# Tuning a nanobody against an Immunity 22 family protein

The starting design is a nanobody that sits across a strand of an Immunity 22 family protein from Gammaproteobacteria, reaching the helices and loops around it. Every structure and binding effect here is inferred by computation, not observed in an experiment.

Target sequence: MSDNKVHLWIGSNFLSEEDYMSYFELDYSTEGDIDDPNYKVRGFCRDLGIKWYDEDFIGIIPREENEVSLDILLEEAAIDEDEIKTVKAKCKSLGIKKANAMVWYADAELNIKPDSAISYNGLKYIGLFEGD

Starting nanobody: QVQLQESGGGLVQPGGSLRLSCAASGSRIVPNGMGWYRQVPGKERELVATITLGGRLIFADSARGRFTISRGNAKNTVYLQMNNLKPEDTAVYYCWSRYSGYGRSETWGQGTQVTVSS

Modelled complex:
């Protein structure tokens, strides 16, 4: 069964590198016990409405200094080449012509309800696409 | 394609300190994990310390308490601070990185020599 699907976020974020990357951190102070009362749900998980994500499935492209064309960003994306046109069309419909940031999560079984109206650290959820 | 560049090795007296650095290049993707392994001639390469994108730390028992590991702000560099070095720490230290996906790929640096000798 094809489980090679990828969730994709694209947008712009100009925070410091430390602040941008800390959004993706997980709380390991409870040694992975997400039911511990001291466990803290951090940025990415909070905005997705989940307690945990698998670090082995996330892909993060270092931000460009300035907004660039989607072609530049998508060069490294883990999505099927046949999906590129659809991704660009979706970005256009969301008002995204250029961006400097992209993140993907390569597991369609991540139990999330993404919302295109929500800002994920300055990025918008684009959709779920075939992976490469 | 991905290349790891180590620096900071050298000769140090017992009890001394060294800081190893490693930077990843050749891919625009932030590594999901980075760290250090070491190898003494005639022995298998062994874990020293790793750190993940999400902040998970793993140390070998021999390194715990004496070594610390951190990533740079962009998460494409990794640092190993080695304190209270002992002759047993003499080895070639290899930077290691892992990238995401089901095809999981590992990349190794060329290694940097650490020699602890009086």
């Amino acid at each position: 069964m094809s489980d090679n699907k990828v969730h994709l976020w694209i947008g712009s974020n100009f925070l410091s590198e430390e602040d941008y990357m800390s959004y993706f951190e997980l709380d390991y102070s409870t040694e992975g016990d997400i039911d511990d009362p001291n466990y803290k749900v951090r940025g990415f998980c909070r905005d997705l409405g989940i307690k945990w994500y698998d670090e082995d499935f996330i892909g993060i492209i270092p931000r460009e200094e300035n907004e660039v064309s989607l072609d530049i960003l998508l060069e490294e994306a883990a999505i099927d080449e046949d999906e590129i046109k659809t991704v660009k069309a979706k970005c256009k419909s969301l008002g995204i012509k250029k961006a400097n940031a992209m993140v993907w999560y390569a597991d369609a079984e991540l139990n999330i309800k993404p919302d295109s109206a929500i800002s994920y650290n300055g990025l918008k959820y684009i959709g779920l696409f075939e992976g490469d | 394609q991905v290349q790891l560049q180590e620096s900071g090795g050298g000769l140090v007296q017992p009890g001394g300190s060294l800081r190893l650095s490693c930077a990843a290049s050749g891919s625009r993707i932030v590594p999901n994990g980075m760290g250090w392994y070491r190898q003494v001639p005639g022995k298998e390469r062994e874990l020293v310390a790793t750190i993940t994108l999400g902040g998970r730390l793993i140390f070998a028992d021999s390194a715990r308490g004496r070594f610390t590991i951190s990533r740079g702000n962009a998460k494409n560099t990794v640092y190993l601070q080695m304190n209270n070095l002992k002759p047993e720490d003499t080895a070639v230290y290899y930077c290691w990185s892992r990238y995401s996906g089901y095809g999981r790929s590992e990349t190794w640096g060329q290694g940097t020599q650490v020699t602890v000798s009086s």

Numbering runs sequentially along each chain, not by an antibody scheme. The binder's CDR1 lies along the target's Ile58 to Ile60 strand, CDR2 meets target Glu55 and the loop carrying Leu26 and Tyr28, and CDR3 reaches target Asp56 and Ile58. Framework residues 73 to 75 of the binder lean against the target helix bearing Glu17, Glu18 and Met21.

## 1. N32L + T52N + S100T

This variant is predicted to impair binding severely, and no reliable pose emerges. In the starting design, binder Asn32 (CDR1) hydrogen-bonds to the backbone of target Glu55 and Ile58, Thr52 (CDR2) to Glu55, and Ser100 (CDR3) to the Ile58 backbone. Leucine's side chain cannot hydrogen-bond, and the other replacements alter the reach or bulk of polar groups. Any of them could upset this network.

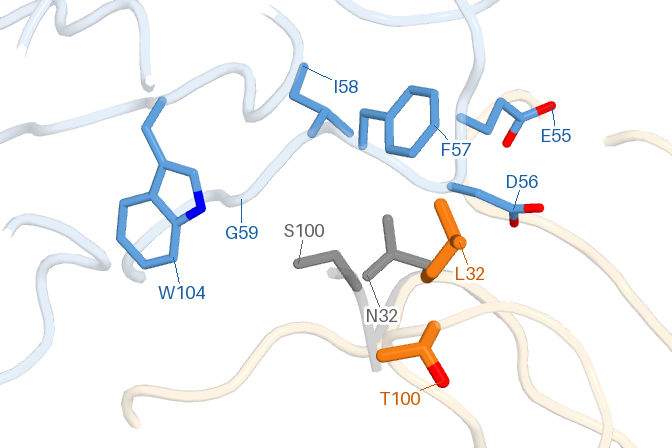
S100T and N32L laid onto the earlier pose near target Glu55, Asp56 and Ile58, with old side chains gray, new ones orange and target residues blue. Only one of the repeated predictions is pictured each time, with dashes for its possible hydrogen bonds; some don't hold up in repeat predictions, and the text doesn't count them.

## 2. V30E + L53T

The pair badly underperforms the starting design in silico, with no dependable placement. Binder Val30 (CDR1) normally rests against target Ile60 and Pro62, and Leu53 (CDR2) against Ile58 and Ile60. Glutamate brings charge to a greasy patch on an acidic target, while threonine offers less nonpolar surface. Both are plausible liabilities.

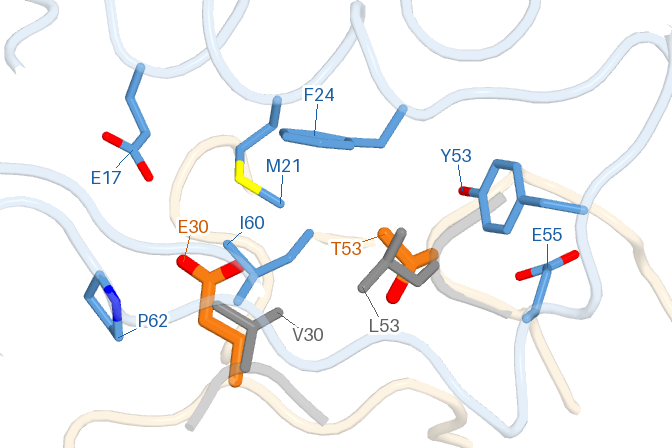
L53T and V30E laid onto the earlier pose, with target Met21, Glu55, Ile60 and Pro62.

## 3. L53R + S100K

These changes are predicted to impair binding sharply, leaving the pose uncertain. Positive charge might seem a good match for an acidic target, but binder Leu53 covers hydrophobic isoleucines and Ser100 bonds at short range to target backbone. Long, charged side chains may fit poorly in either spot.

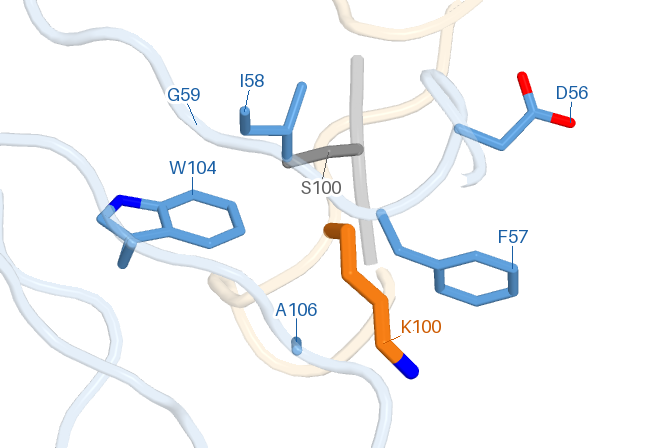
S100K beside target Asp56, Phe57, Ile58 and Trp104.

## 4. V30I + R98K

This variant outperforms the starting design in silico and becomes the running best. Binder Ile30 keeps valine's backbone hydrogen bond to target Ile60 and its packing with Ile60 and Pro62, while also reaching Met21. In CDR3, Lys98 preserves arginine's salt bridge to target Asp56. Binder Leu53 gains Met21 too, though Ala74 loses target Glu17. Either change could account for the gain, and both carry forward.

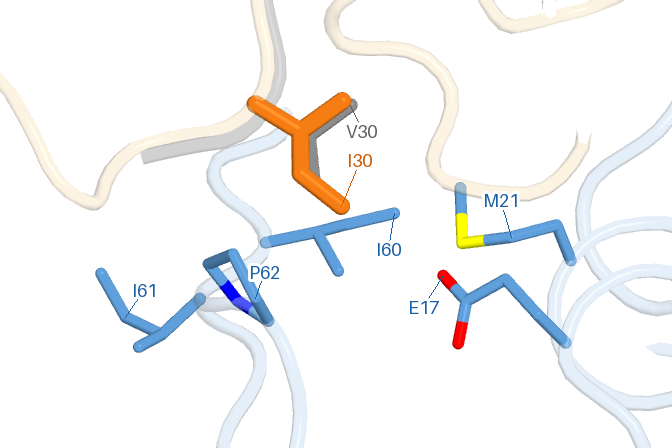
V30I among target Met21, Ile60 and Pro62.

## 5. I29F + I30S

Relative to the running best, this combination is predicted to impair binding. In CDR1, Phe29 keeps isoleucine's contact with target Trp104 and adds Ile61. Ser30, however, retains only the backbone bond to target Ile60, giving up the packing against Met21, Ile60 and Pro62. Binder Leu53 also loses Met21. The exposed hydrophobic patch is a likely cost, though phenylalanine may contribute.

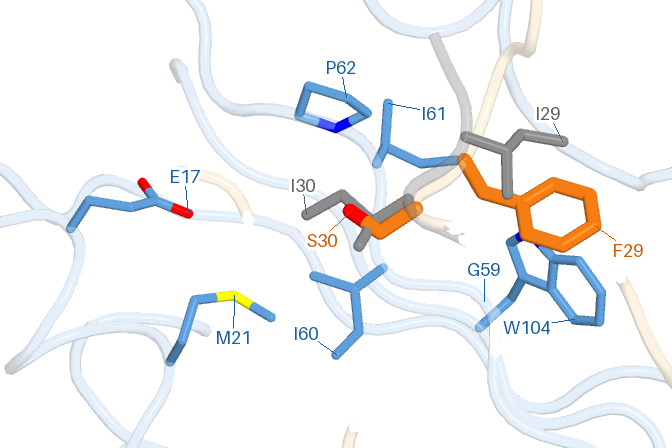
I29F and I30S near target Met21, Ile60, Pro62 and Trp104.

## 6. N32W + K98N

The variant underperforms in silico. Binder Trp32 trades asparagine's bonds to the target backbone for contacts with Met21, Phe24, Glu55 and Ile60, including a hydrogen bond to Glu55. Neutral Asn98 loses the salt bridge to target Asp56, which binder Arg56 picks up as the pose shifts. Binder Arg28 leaves target Glu64 and Glu76, and Ile29 leaves Trp104. The large ring may win its contacts by displacing the rest of CDR1.

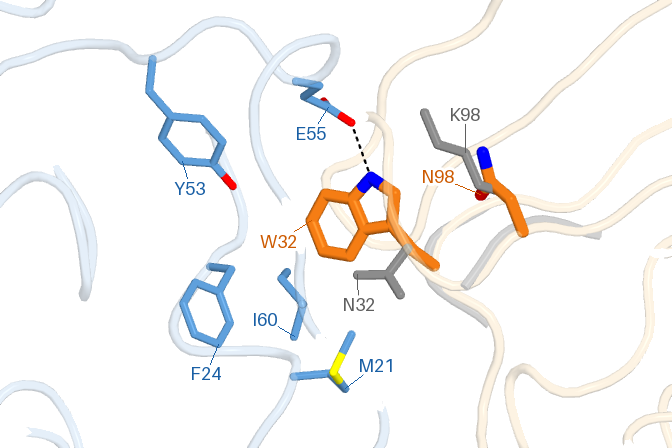
N32W and K98N, with the old binder laid onto the new pose, near target Met21, Phe24, Glu55 and Ile60.

## 7. R56K + Y102V

Predicted binding is essentially unchanged, so the running best stands. Lys56 in CDR2 lies against target Tyr28 as arginine does, presumably because both have a long aliphatic stem. Val102 in CDR3 loses tyrosine's contact with target Ala78, which seems to matter little at this stage.

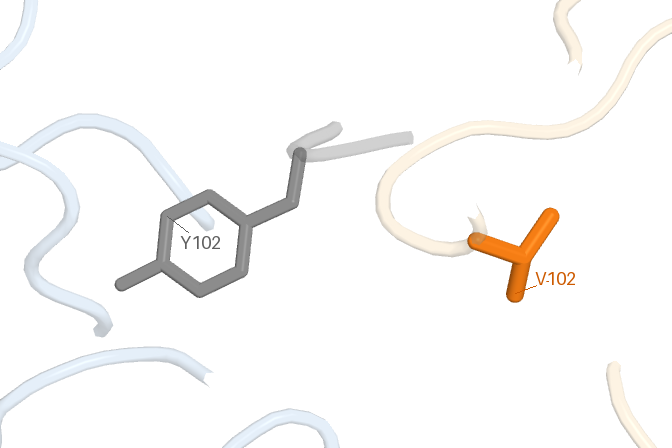
Y102V, with the old binder laid onto the new pose and no target residue close enough to draw.

## 8. R28Y + R56I + Y102N

This set underperforms heavily in silico and yields no trustworthy pose. Binder Arg28 (CDR1) normally forms a salt bridge with target Glu64 and touches Ile61 and Glu76, while Arg56 and Tyr102 contact target Tyr28 and Ala78. Removing both arginines lowers the positive charge facing an acidic target. That is a reasonable suspect, but no change is isolated.

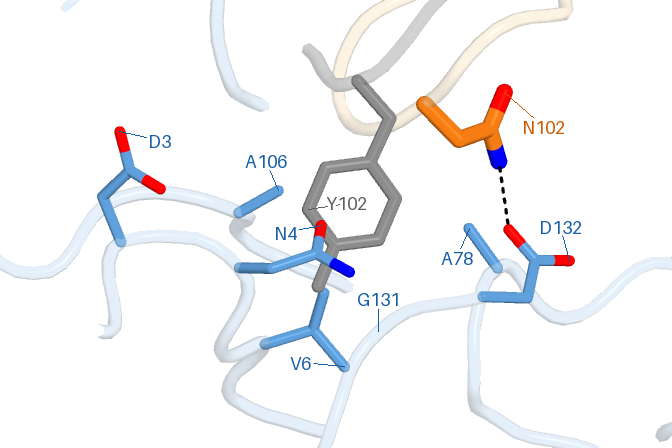
Y102N with target Ala78, Ala106 and Asp132.

## 9. N32S + S100N

In silico, this variant performs on a par with the running best and is not kept. Binder Ser32 only grazes target Glu55 and Asp56, losing asparagine's bonds to the backbone. Asn100 keeps serine's contact with Asp56, adds Phe57 and Ile58, and hydrogen-bonds to the Ile58 backbone. A gain in CDR3 may offset a loss in CDR1, or both may be minor.

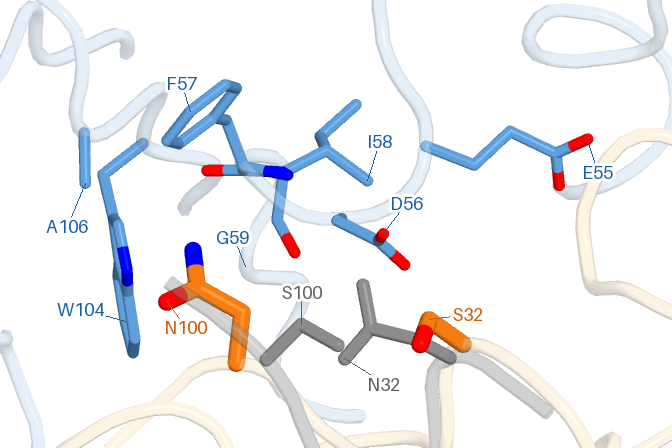
S100N and N32S along target Glu55 to Gly59.

## 10. I29V + I30V

Shortening both isoleucines leaves predicted binding about where it is, and the running best stays. Binder Val29 still touches target Trp104 and adds Ile61. Val30 loses Met21 but holds Ile60, Pro62 and the backbone bond. Either branched aliphatic residue seems adequate at these positions.

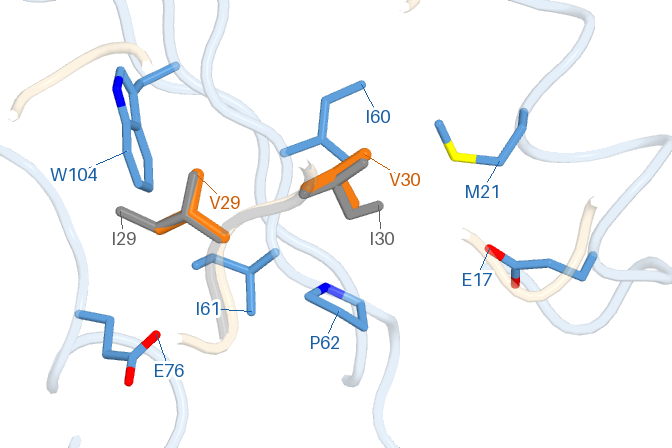
I30V and I29V near target Met21, Ile60, Ile61 and Trp104.

## 11. G55F + K98N

Together these are predicted to impair binding. Binder Gly55 in CDR2 only skims target Tyr28 and Glu55, whereas phenylalanine leans on Glu25, a poor partner for a nonpolar ring. Asn98 is left with a faint contact to target Asp56 in place of a salt bridge. Both variants carrying K98N lose ground, which suggests the charge matters, although it is never removed alone.

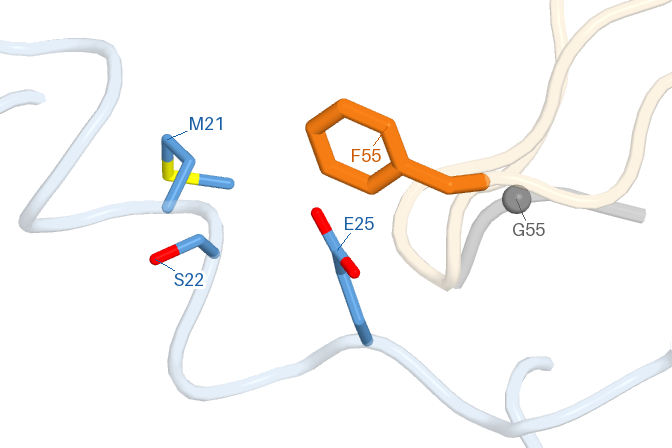
G55F beside target Met21, Ser22 and Glu25.

## 12. N32S + L57I + R104I

This variant outperforms the running best in silico, and all three changes carry forward. Binder Ser32 again gives up the bonds to target backbone, and position 57 in CDR2 stays off the interface. In CDR3, Arg104 only brushes target Phe57, while Ile104 rests against Asp56.

Elsewhere, binder Gly101 gains a backbone hydrogen bond to target Trp104, Tyr102 bonds to the Glu76 backbone, and Ala74 regains Glu17. A better seated CDR3 could explain the gain, though the responsible change is unclear.

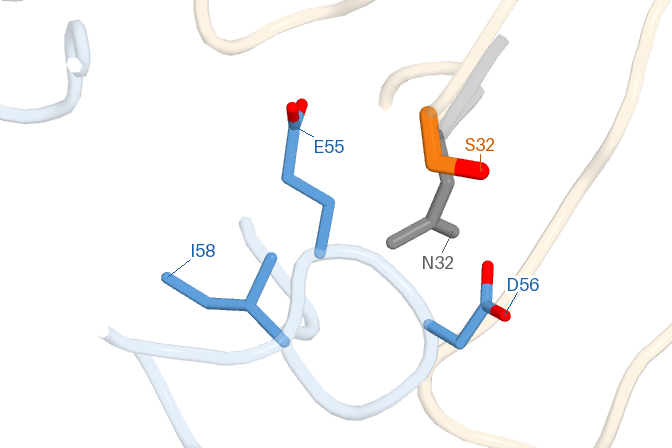
N32S facing target Glu55, Asp56 and Ile58.

## 13. I30V + S32N

Restoring these two starting residues is predicted to improve binding, giving a new running best. Binder Asn32 recovers the hydrogen bonds to the backbone of target Glu55 and Ile58 that serine seems too short to make. Val30 keeps Met21 and Ile60 but drops Pro62, and binder Ile104 loses target Asp56. Since valine is neutral in variant 10 (alongside I29V), asparagine is the likelier contributor.

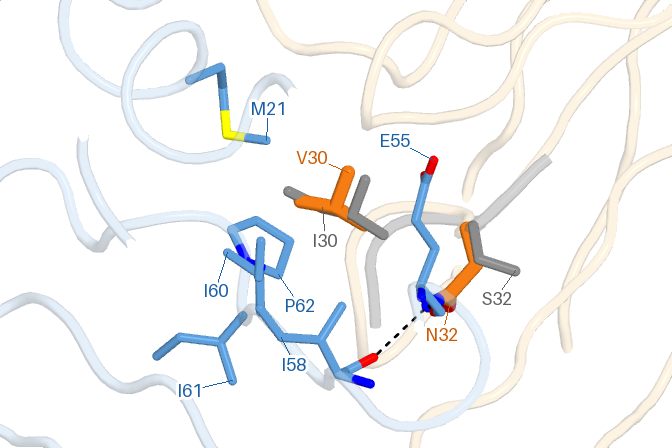
I30V and S32N with target Met21, Glu55, Ile58 and Ile60.

## 14. N32V + I104V

A large drop follows: the variant underperforms by a wide margin in silico. Binder Val32 touches target Glu55 but cannot replace asparagine's hydrogen bonds, and neither residue at binder position 104 holds a lasting contact. Binder Arg28 switches its salt bridge from target Glu76 to Glu64, Ile29 loses Ile60, and Ser100 loses Asp56. Since serine is tolerated at 32, the problem may be nonpolar bulk against polar backbone, beyond the missing bonds themselves.

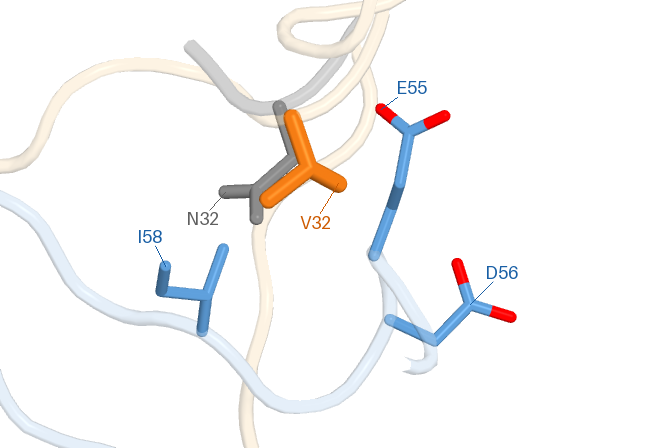
N32V next to target Glu55, Asp56 and Ile58.

## 15. I29F + L53N + G101R

This trio is predicted to impair binding greatly. Binder Phe29 keeps target Trp104 but swaps Ile60 for Ile61, and polar Asn53 loses leucine's packing with Ile58. In CDR3, Arg101 gives up glycine's backbone bond to target Trp104, while gaining a salt bridge to Asp132 and contacts with Ala77 and Ala78. Binder Val30 also loses target Met21, and the framework loosens from Glu17 and Glu25. New polar contacts at the edge apparently cannot repay these losses.

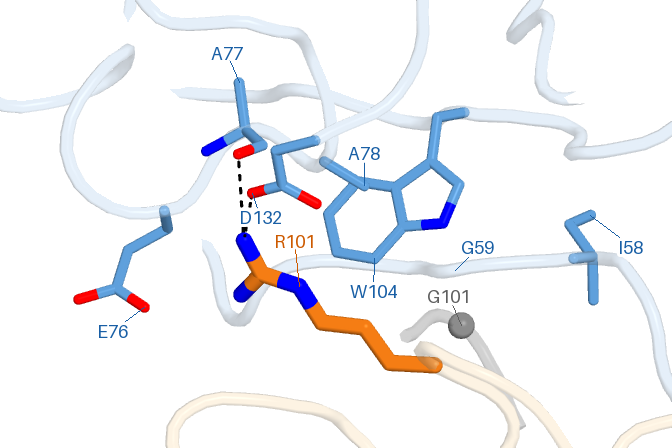
G101R among target Ala77, Ala78, Trp104 and Asp132.

## What this target wants from a binder

Variant 13 is the best overall. It differs from the start by L57I + R98K + R104I, far outperforms it in silico, and has a confidently predicted interface.

Final nanobody: QVQLQESGGGLVQPGGSLRLSCAASGSRIVPNGMGWYRQVPGKERELVATITLGGRIIFADSARGRFTISRGNAKNTVYLQMNNLKPEDTAVYYCWSKYSGYGISETWGQGTQVTVSS

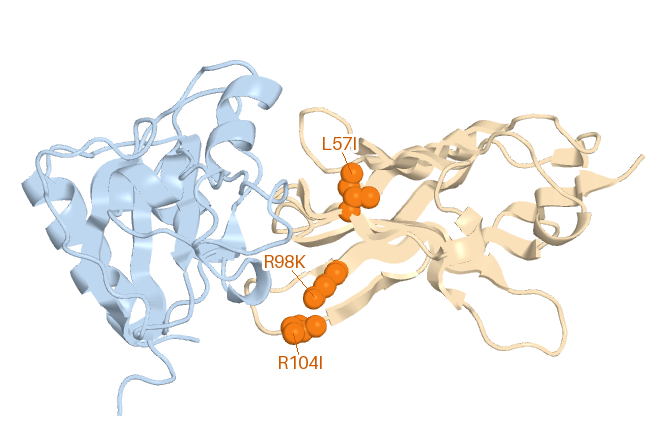
The whole final complex, with the target pale blue, the binder pale orange and side chains that differ from the start as orange spheres.

The predictions favor aliphatic side chains over the target's hydrophobic center: isoleucine or valine at binder positions 29 and 30, facing Trp104, Ile60 and Met21, and leucine at 53 against Ile58. Around that center they favor compact polar residues, with Asn32 bonding to the Glu55 and Ile58 backbone, Thr52 to Glu55, and serine or asparagine at 100.

Positive charge appears useful where it has an acidic partner, as with binder Lys98 at target Asp56 and Arg28 at Glu76 or Glu64. The best design also holds target Trp104 and Glu76 through binder Gly101 and Tyr102, while Ile57 and Ile104 make no lasting contact, so any benefit from them is probably indirect.

The predictions disfavor polar or charged residues at binder positions 30 and 53, hydrophobic ones at 32, phenylalanine at 29, and loss of the charge at 98. Every variant combines changes, so these preferences are inferences from recurring patterns.